# Mutations in a minibinder designed against RsbU

The target was the sigma-B regulation protein RsbU, a phosphoserine phosphatase from Cohnella; the sequence used may be one domain of it.

Target sequence: MSAPVTNDGYGGVSTVGRLLLMQDDLIQEADEAFCRLFGFTPHALTGIRFESILTRASQILYQLHFSPSLRLNGKVEEGRFTLKSGRAETVKIVVAAIAIQEGNEACYELLICQDR

Starting binder, 93 residues: MPRSPEEEAIVDLGVKIAFGEDKKEAARELAPYYKELKENPEFKSRVLKAFVEEVAKRMDDEDEKRYLRRLAKQPDGLEVALYWMGSVIEAAQ

The predicted pose of the binder on its target:
């Protein structure tokens, strides 16, 4: 059982966003940093597939390599993609992921920042 | 050397699936070849390298094309592509 991660509320601005995905790559949770960094509202992301916010080329790369690597090895230390932001702009991103257990469910935790 | 008609068919089906064209039907047509892909290392290598190259040709981002082409030269990259094919075949059932 993992300990909860809390922000102590000092107003720090994270440069790393966090997503929690179900095993079918549906976004279950997007943290405040991710939404702020990339221009999304949280309810706009819940229940859609993570690949749907990537460019078509990045969707293919995610499905052919990143997602299977994550499923096969339980982690991927680095993947580079192009995100379609909530501001209708493309943004280069770097993604790391691990398989985690949240209660009785296996999920994927993604840490995402802008590339550069 | 030209690929056999069988190898060409597998590559074409893989590309259709990767680009979302008739995914379910293409995955069902791919299924009979999956066992040989798993069990025949030379067949696997020839087909999966060709598949990755055809996908890379259709990508419009040069960094992503280069990354995908680099993965095709690594045994681990081909195993990941094979795992992906298995996953899409299973999902089409």

The site was a largely helical surface running from target Arg56 to Asn73, with Lys92 on a strand. All structures and binding changes were computed by a model, not measured. Each variant was built on, and compared with, the best design so far, called the working design.

## Variant 1

The first mutation put tyrosine in place of binder Val80, which rested against target His65 and Pro68. Predicted affinity was essentially unchanged, and valine stayed. The ring also reached target Ser69 and Leu72, suggesting spare room but little reward for filling it.

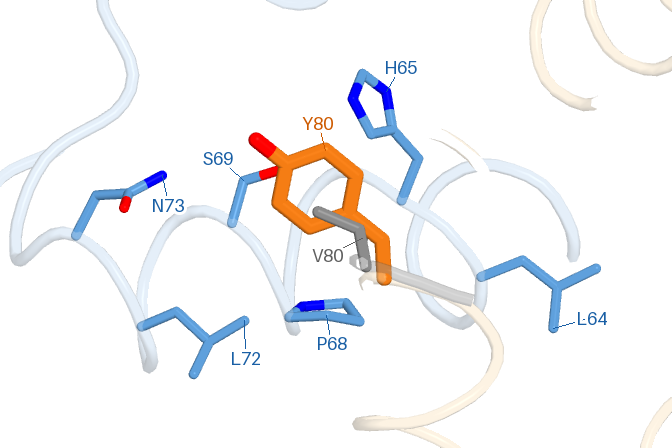
Tyrosine in place of Val80 near target His65, Pro68, Ser69 and Leu72, with the old side chain gray, the new one orange and target residues blue. Dashes in these pictures mark polar contacts in a single prediction; the text goes by what most predictions agree on, which may be fewer bonds.

## Variant 2

Lysine was tried in place of binder Glu64, which touched target Ala57 and Leu61 and hydrogen-bonded to Ser58. The variant was predicted to bind far worse and was dropped. It could not be placed reliably on the target; a longer, positively charged side chain may fit poorly here.

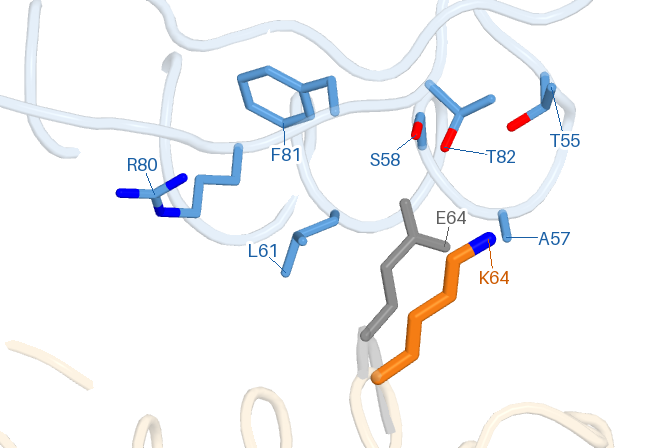
Lysine in place of Glu64, laid onto the earlier pose near target Ala57, Ser58 and Leu61.

## Variant 3

Asparagine went in place of binder Asp76, which had no consistent target contact. Predicted affinity was much higher, and this became the working design. Asn76 grazed target Asn73, and binder Glu64 gained a hydrogen bond to target Thr82. Removing a charge at the interface rim may have helped, though these contacts hardly explain so large a gain.

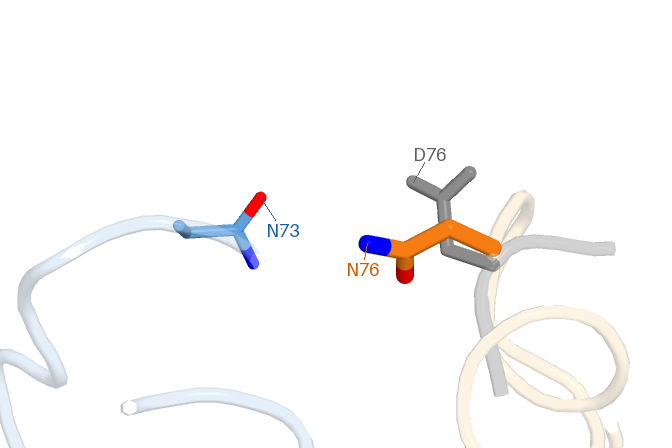
Asparagine in place of Asp76, with target Asn73.

## Variant 4

This variant had asparagine in place of binder Asp63, which formed a salt bridge with target Lys92 in the working design. The mutation was computed to be unfavorable and was not kept. The neutral amide only brushed Lys92, so the lost charge pairing was the likely cost.

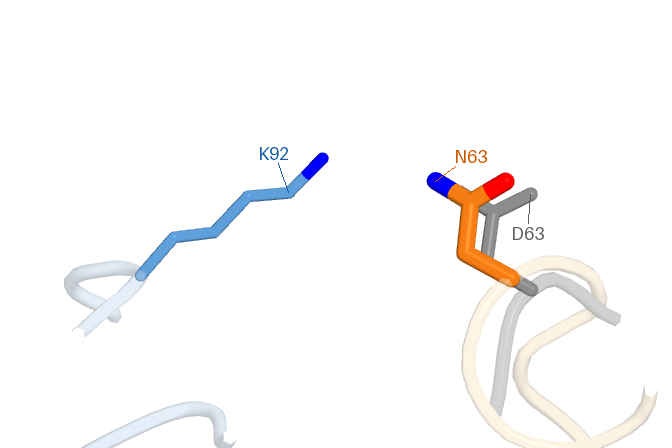
Asparagine in place of Asp63, with target Lys92.

## Variant 5

Alanine was put in place of binder Val11, a first-helix residue without steady target contact. Predicted affinity was much lower, so valine remained. Alanine made no contact either, leaving the loss unexplained at the interface; the binder's own packing may have suffered.

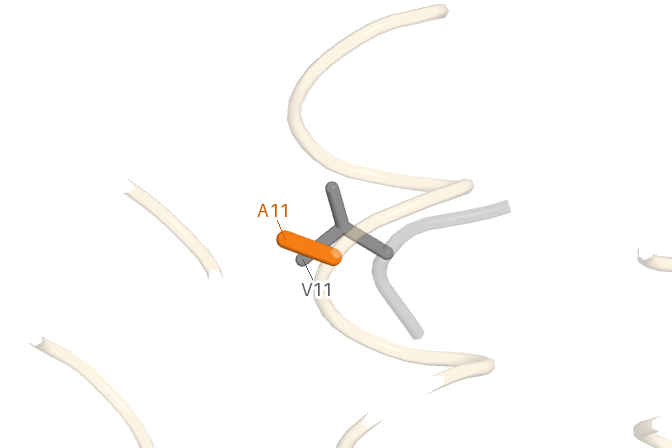
Alanine in place of Val11, with no target residue close enough to draw.

## Variant 6

Three binder mutations came together: arginine in place of Lys16, lysine in place of Glu42 and tyrosine in place of Arg66. None of the original residues touched the target consistently. The combination was far inferior by the score and was discarded. The new residues also stayed clear, while binder Trp84 lost contact with target Pro68. No single mutation could be blamed.

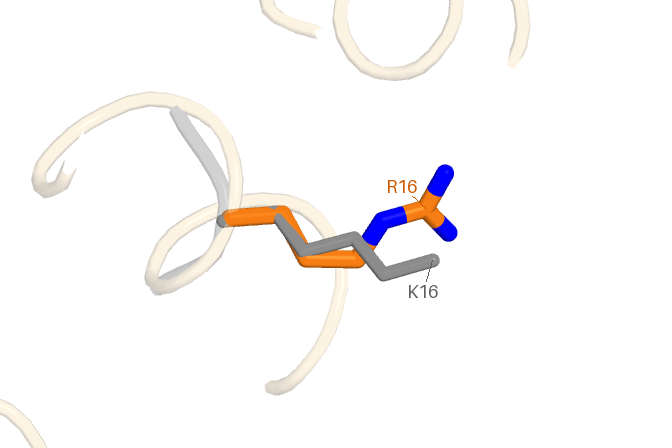
Arginine in place of Lys16, with the old binder laid onto the new pose and no target residue close enough to draw.

## Variant 7

Tryptophan was tested in place of binder Val55, which lay against target Leu64. This was predicted to weaken binding greatly and was set aside. No dependable binding arrangement emerged, possibly because the indole was too large for the space valine occupied.

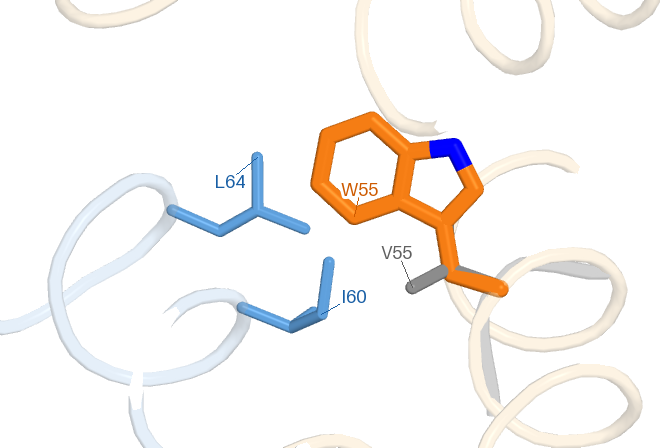
Tryptophan in place of Val55, laid onto the earlier pose near target Ile60 and Leu64.

## Variant 8

Alanine went in place of binder Leu71, which contacted target His65. The variant was predicted to bind worse, and leucine was retained. Alanine still touched His65, but its methyl group presumably covered less of the ring.

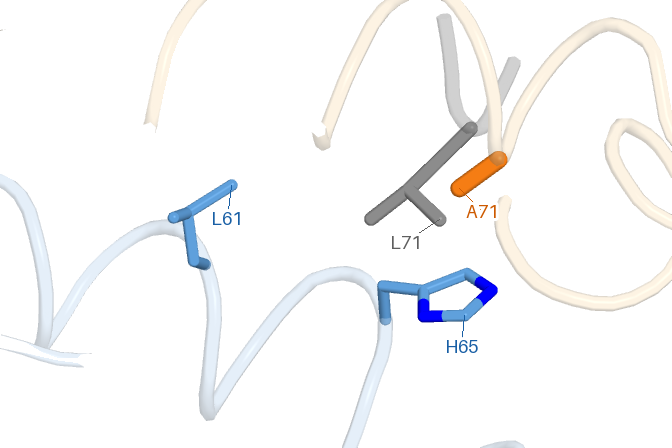
Alanine in place of Leu71, with target Leu61 and His65.

## Variant 9

Glutamate was put in place of binder Trp84, whose ring sat against target Leu64 and Pro68. The mutation was computed to be strongly unfavorable and was rejected. The complex could not be modelled with confidence, plausibly because a charge now faced a nonpolar patch.

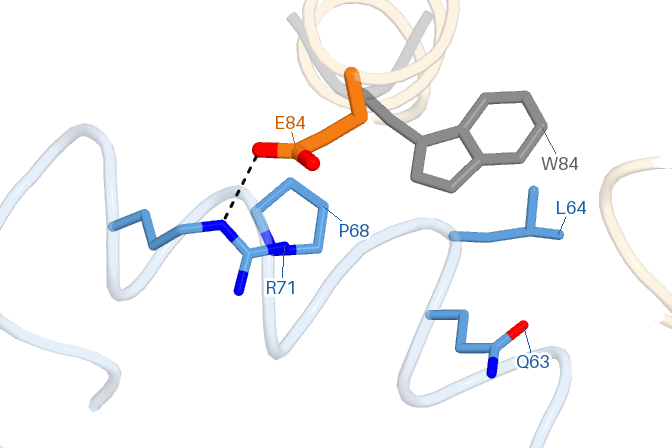
Glutamate in place of Trp84, with target Gln63, Leu64, Pro68 and Arg71.

## Variant 10

Tyrosine was tried in place of binder Trp84, facing the same target Leu64 and Pro68. Predicted affinity was much lower, and tryptophan stayed. Again the placement was uncertain. An aromatic ring alone seemed insufficient, pointing to the indole's size and shape.

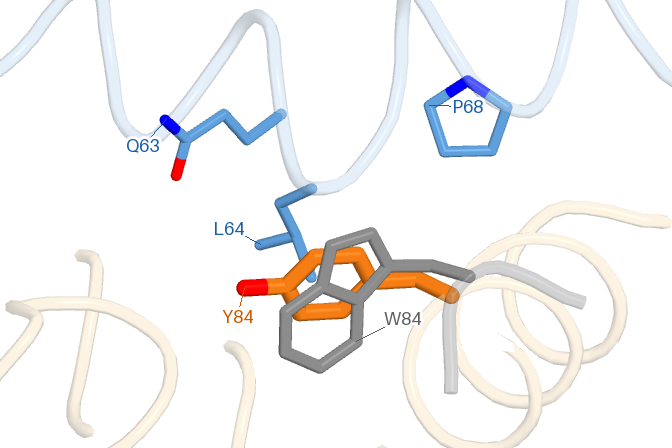
Tyrosine in place of Trp84, with target Gln63, Leu64 and Pro68.

## Variant 11

This variant had asparagine in place of binder Phe19, which touched target Ile60 and made a backbone hydrogen bond to Arg56. It was far inferior by the score and was dropped. No reliable complex was found. Asparagine retains the backbone, so losing nonpolar cover for Ile60 was the likelier cause.

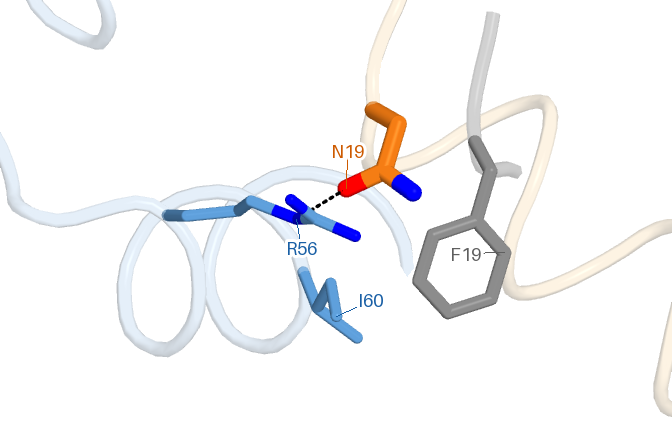
Asparagine in place of Phe19, with target Arg56 and Ile60.

## Variant 12

Threonine went in place of binder Val80, next to target His65 and Pro68. Predicted affinity barely moved, and the working design stood. Threonine kept those contacts, reached target Ser69 and hydrogen-bonded to the backbone of target Leu64. Binder Trp84 lost contact with target Pro68, perhaps offsetting these additions.

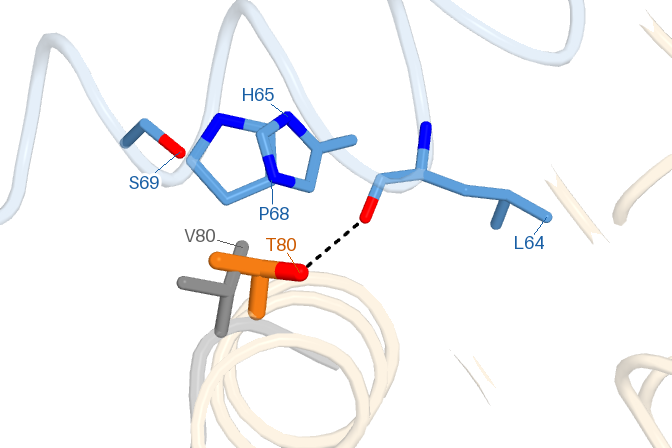
Threonine in place of Val80, with target Leu64, His65, Pro68 and Ser69.

## Variant 13

The binder received tyrosine in place of Arg66, threonine in place of Gln74 and isoleucine in place of Val80. Arg66 had no steady contact, Gln74 grazed target His65, and Val80 met His65 and Pro68. The set was predicted to strengthen binding, and all three entered the working design.

Tyr66 and Thr74 made no lasting contact, while Ile80 added target Ser69. Binder Glu64 gained a salt bridge with target Lys92, and binder Tyr83 lost contact with target Arg71. No mutation could be credited alone, especially as tyrosine and threonine at position 80 had also reached Ser69 without benefit.

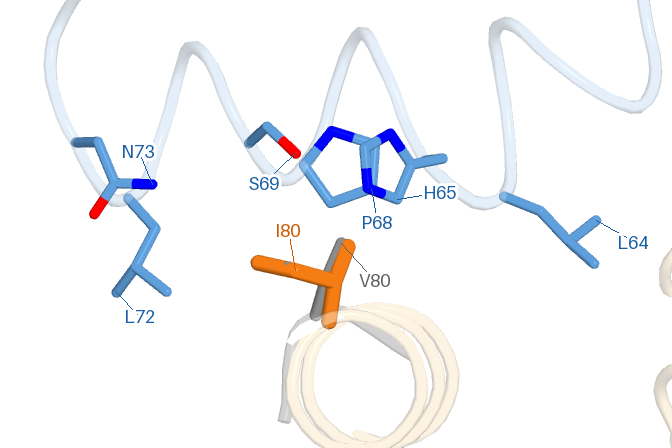
Isoleucine in place of Val80, with target His65, Pro68 and Ser69.

## Variant 14

This binder carried methionine in place of Phe19, phenylalanine in place of Gly20 and glutamine in place of Tyr83. Phe19 had engaged target Arg56 and Ile60, Gly20 had brushed Arg56, and Tyr83 had touched Pro68 and Leu72. The variant was predicted to bind far worse and was discarded. Its position on the target was uncertain. Losing either aromatic ring or crowding the glycine loop could have been responsible.

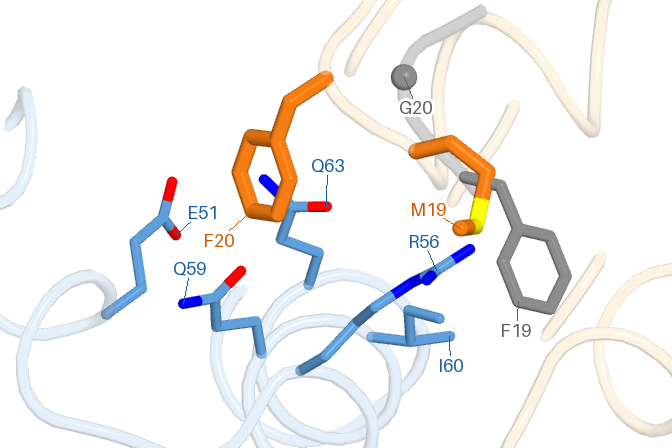
Methionine in place of Phe19 and phenylalanine in place of Gly20, with target Arg56, Gln59 and Ile60.

## Variant 15

Tryptophan was tested in place of binder Val55 in the updated working design, where valine only grazed target Ile60. The mutation was computed to be strongly unfavorable and was not kept. Once more no trustworthy complex resulted, suggesting little room here despite valine's light contact.

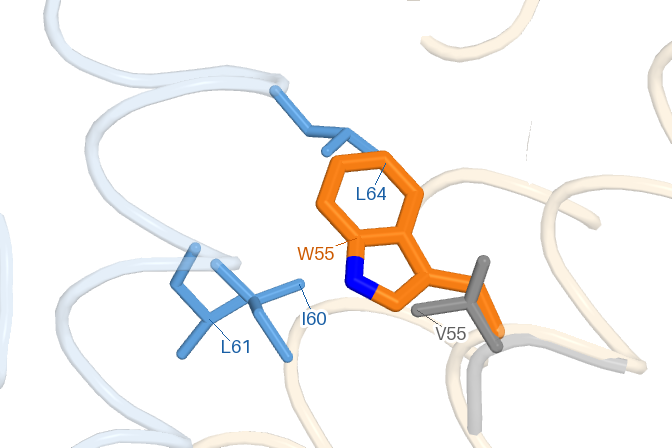
Tryptophan in place of Val55, laid onto the earlier pose near target Ile60, Leu61 and Leu64.

## Variant 16

Tryptophan went in place of binder Glu64, which touched target Ala57 and Leu61, hydrogen-bonded to Ser58 and Thr82, and formed a salt bridge with Lys92. Predicted affinity was much lower, and the variant was rejected. The indole met target Leu61, Arg80 and Phe81 without those polar bonds, and binder Tyr83 lost target Leu72. Its bulk may have shifted the binder.

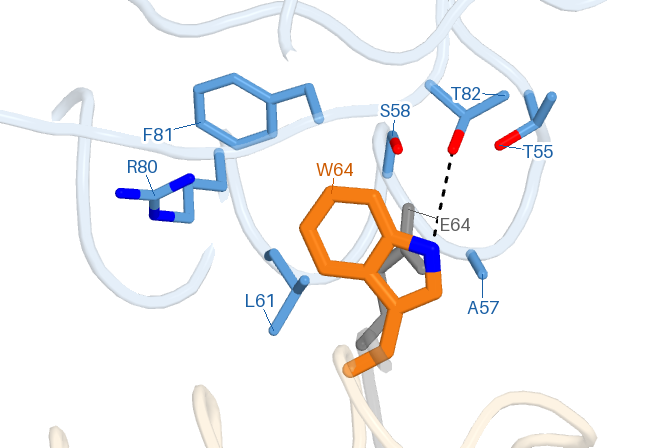
Tryptophan in place of Glu64, with target Leu61, Arg80, Phe81 and Thr82.

## Variant 17

Arginine was put in place of binder Tyr83, which lay against target Pro68 and Leu72. This was predicted to weaken binding greatly, so tyrosine remained. The binder could not be confidently positioned. A positive charge probably suited neither this nonpolar patch nor nearby target Arg71.

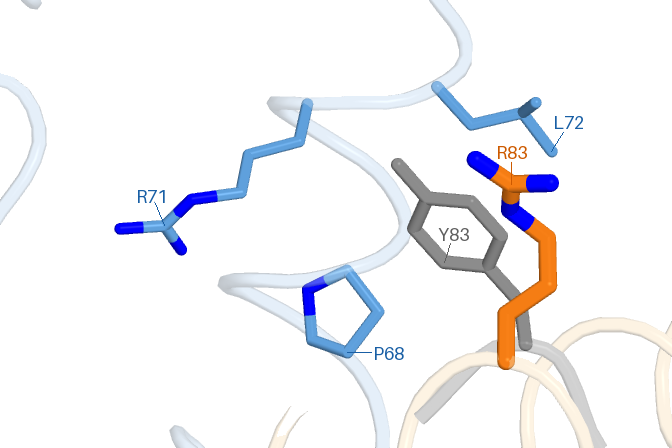
Arginine in place of Tyr83, with target Pro68, Arg71 and Leu72.

## Variant 18

Alanine was tried in place of binder Glu64, which contacted target Ala57 and Leu61 and made polar bonds to Ser58, Thr82 and Lys92. The variant was superior by the score and became the working design.

Alanine touched only target Leu61. Binder Asp61 traded its salt bridge with target Lys92 for contact with Ala57, binder Tyr67 gained a hydrogen bond to target His65, and binder Tyr83 regained target Arg71. Given the lysine and tryptophan results, a small side chain probably let the helix settle better, outweighing glutamate's polar bonds.

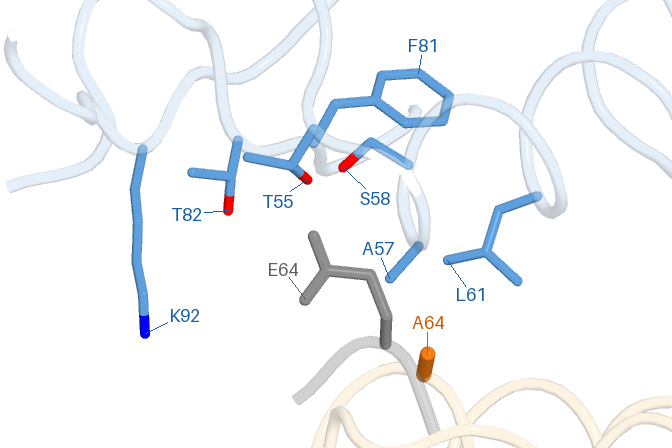
Alanine in place of Glu64, with target Ala57, Ser58, Leu61, Thr82 and Lys92.

## Variant 19

Serine went in place of binder Ala26, a second-helix residue without steady target contact. Predicted affinity was about the same, and alanine was kept. Serine also stayed clear of the target, consistent with a small change outside the interface.

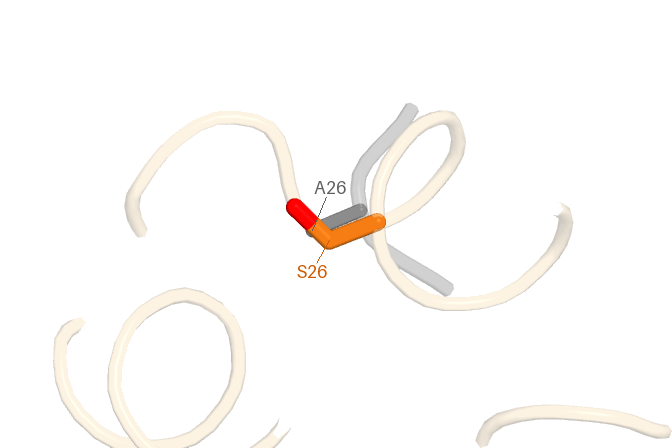
Serine in place of Ala26, with no target residue close enough to draw.

## The final design and the target's preferences

Variant 18 was the best overall, carrying Ala64, Tyr66, Thr74, Asn76 and Ile80. It was predicted to bind far better than the starting design, with a confidently modelled interface.

Final binder: MPRSPEEEAIVDLGVKIAFGEDKKEAARELAPYYKELKENPEFKSRVLKAFVEEVAKRMDDEDAKYYLRRLAKTPNGLEIALYWMGSVIEAAQ

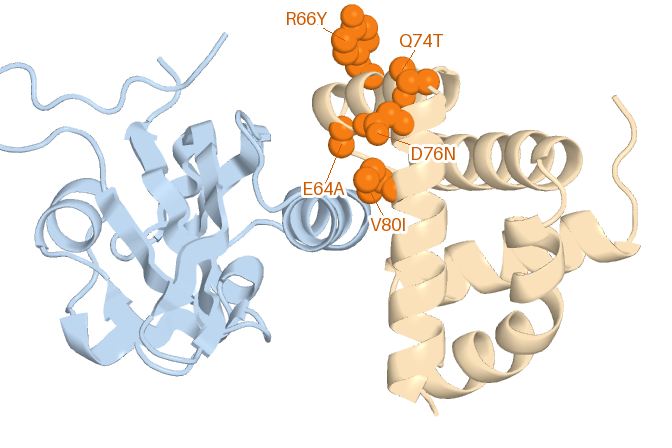
The final complex, with the target pale blue, the binder pale orange and side chains that differ from the start as orange spheres.

The predictions favored nonpolar cover along the target's helical surface: binder Phe19 on target Ile60, Trp84 on Leu64 and Pro68, Tyr83 on Pro68 and Leu72, and Leu71 on His65. Binder Phe51, Met59, Tyr67 and Leu68 completed that cover but were never varied. Position 80 tolerated varied side chains.

They also favored a negative charge at binder position 63 facing target Lys92, neutral asparagine at 76, and small alanine at 64 against target Leu61. They argued against tryptophan at binder position 55, long or bulky residues at 64, shrinking Val11 or Leu71, polar or charged replacements for Phe19 and Tyr83, and exchanging Trp84 even for tyrosine.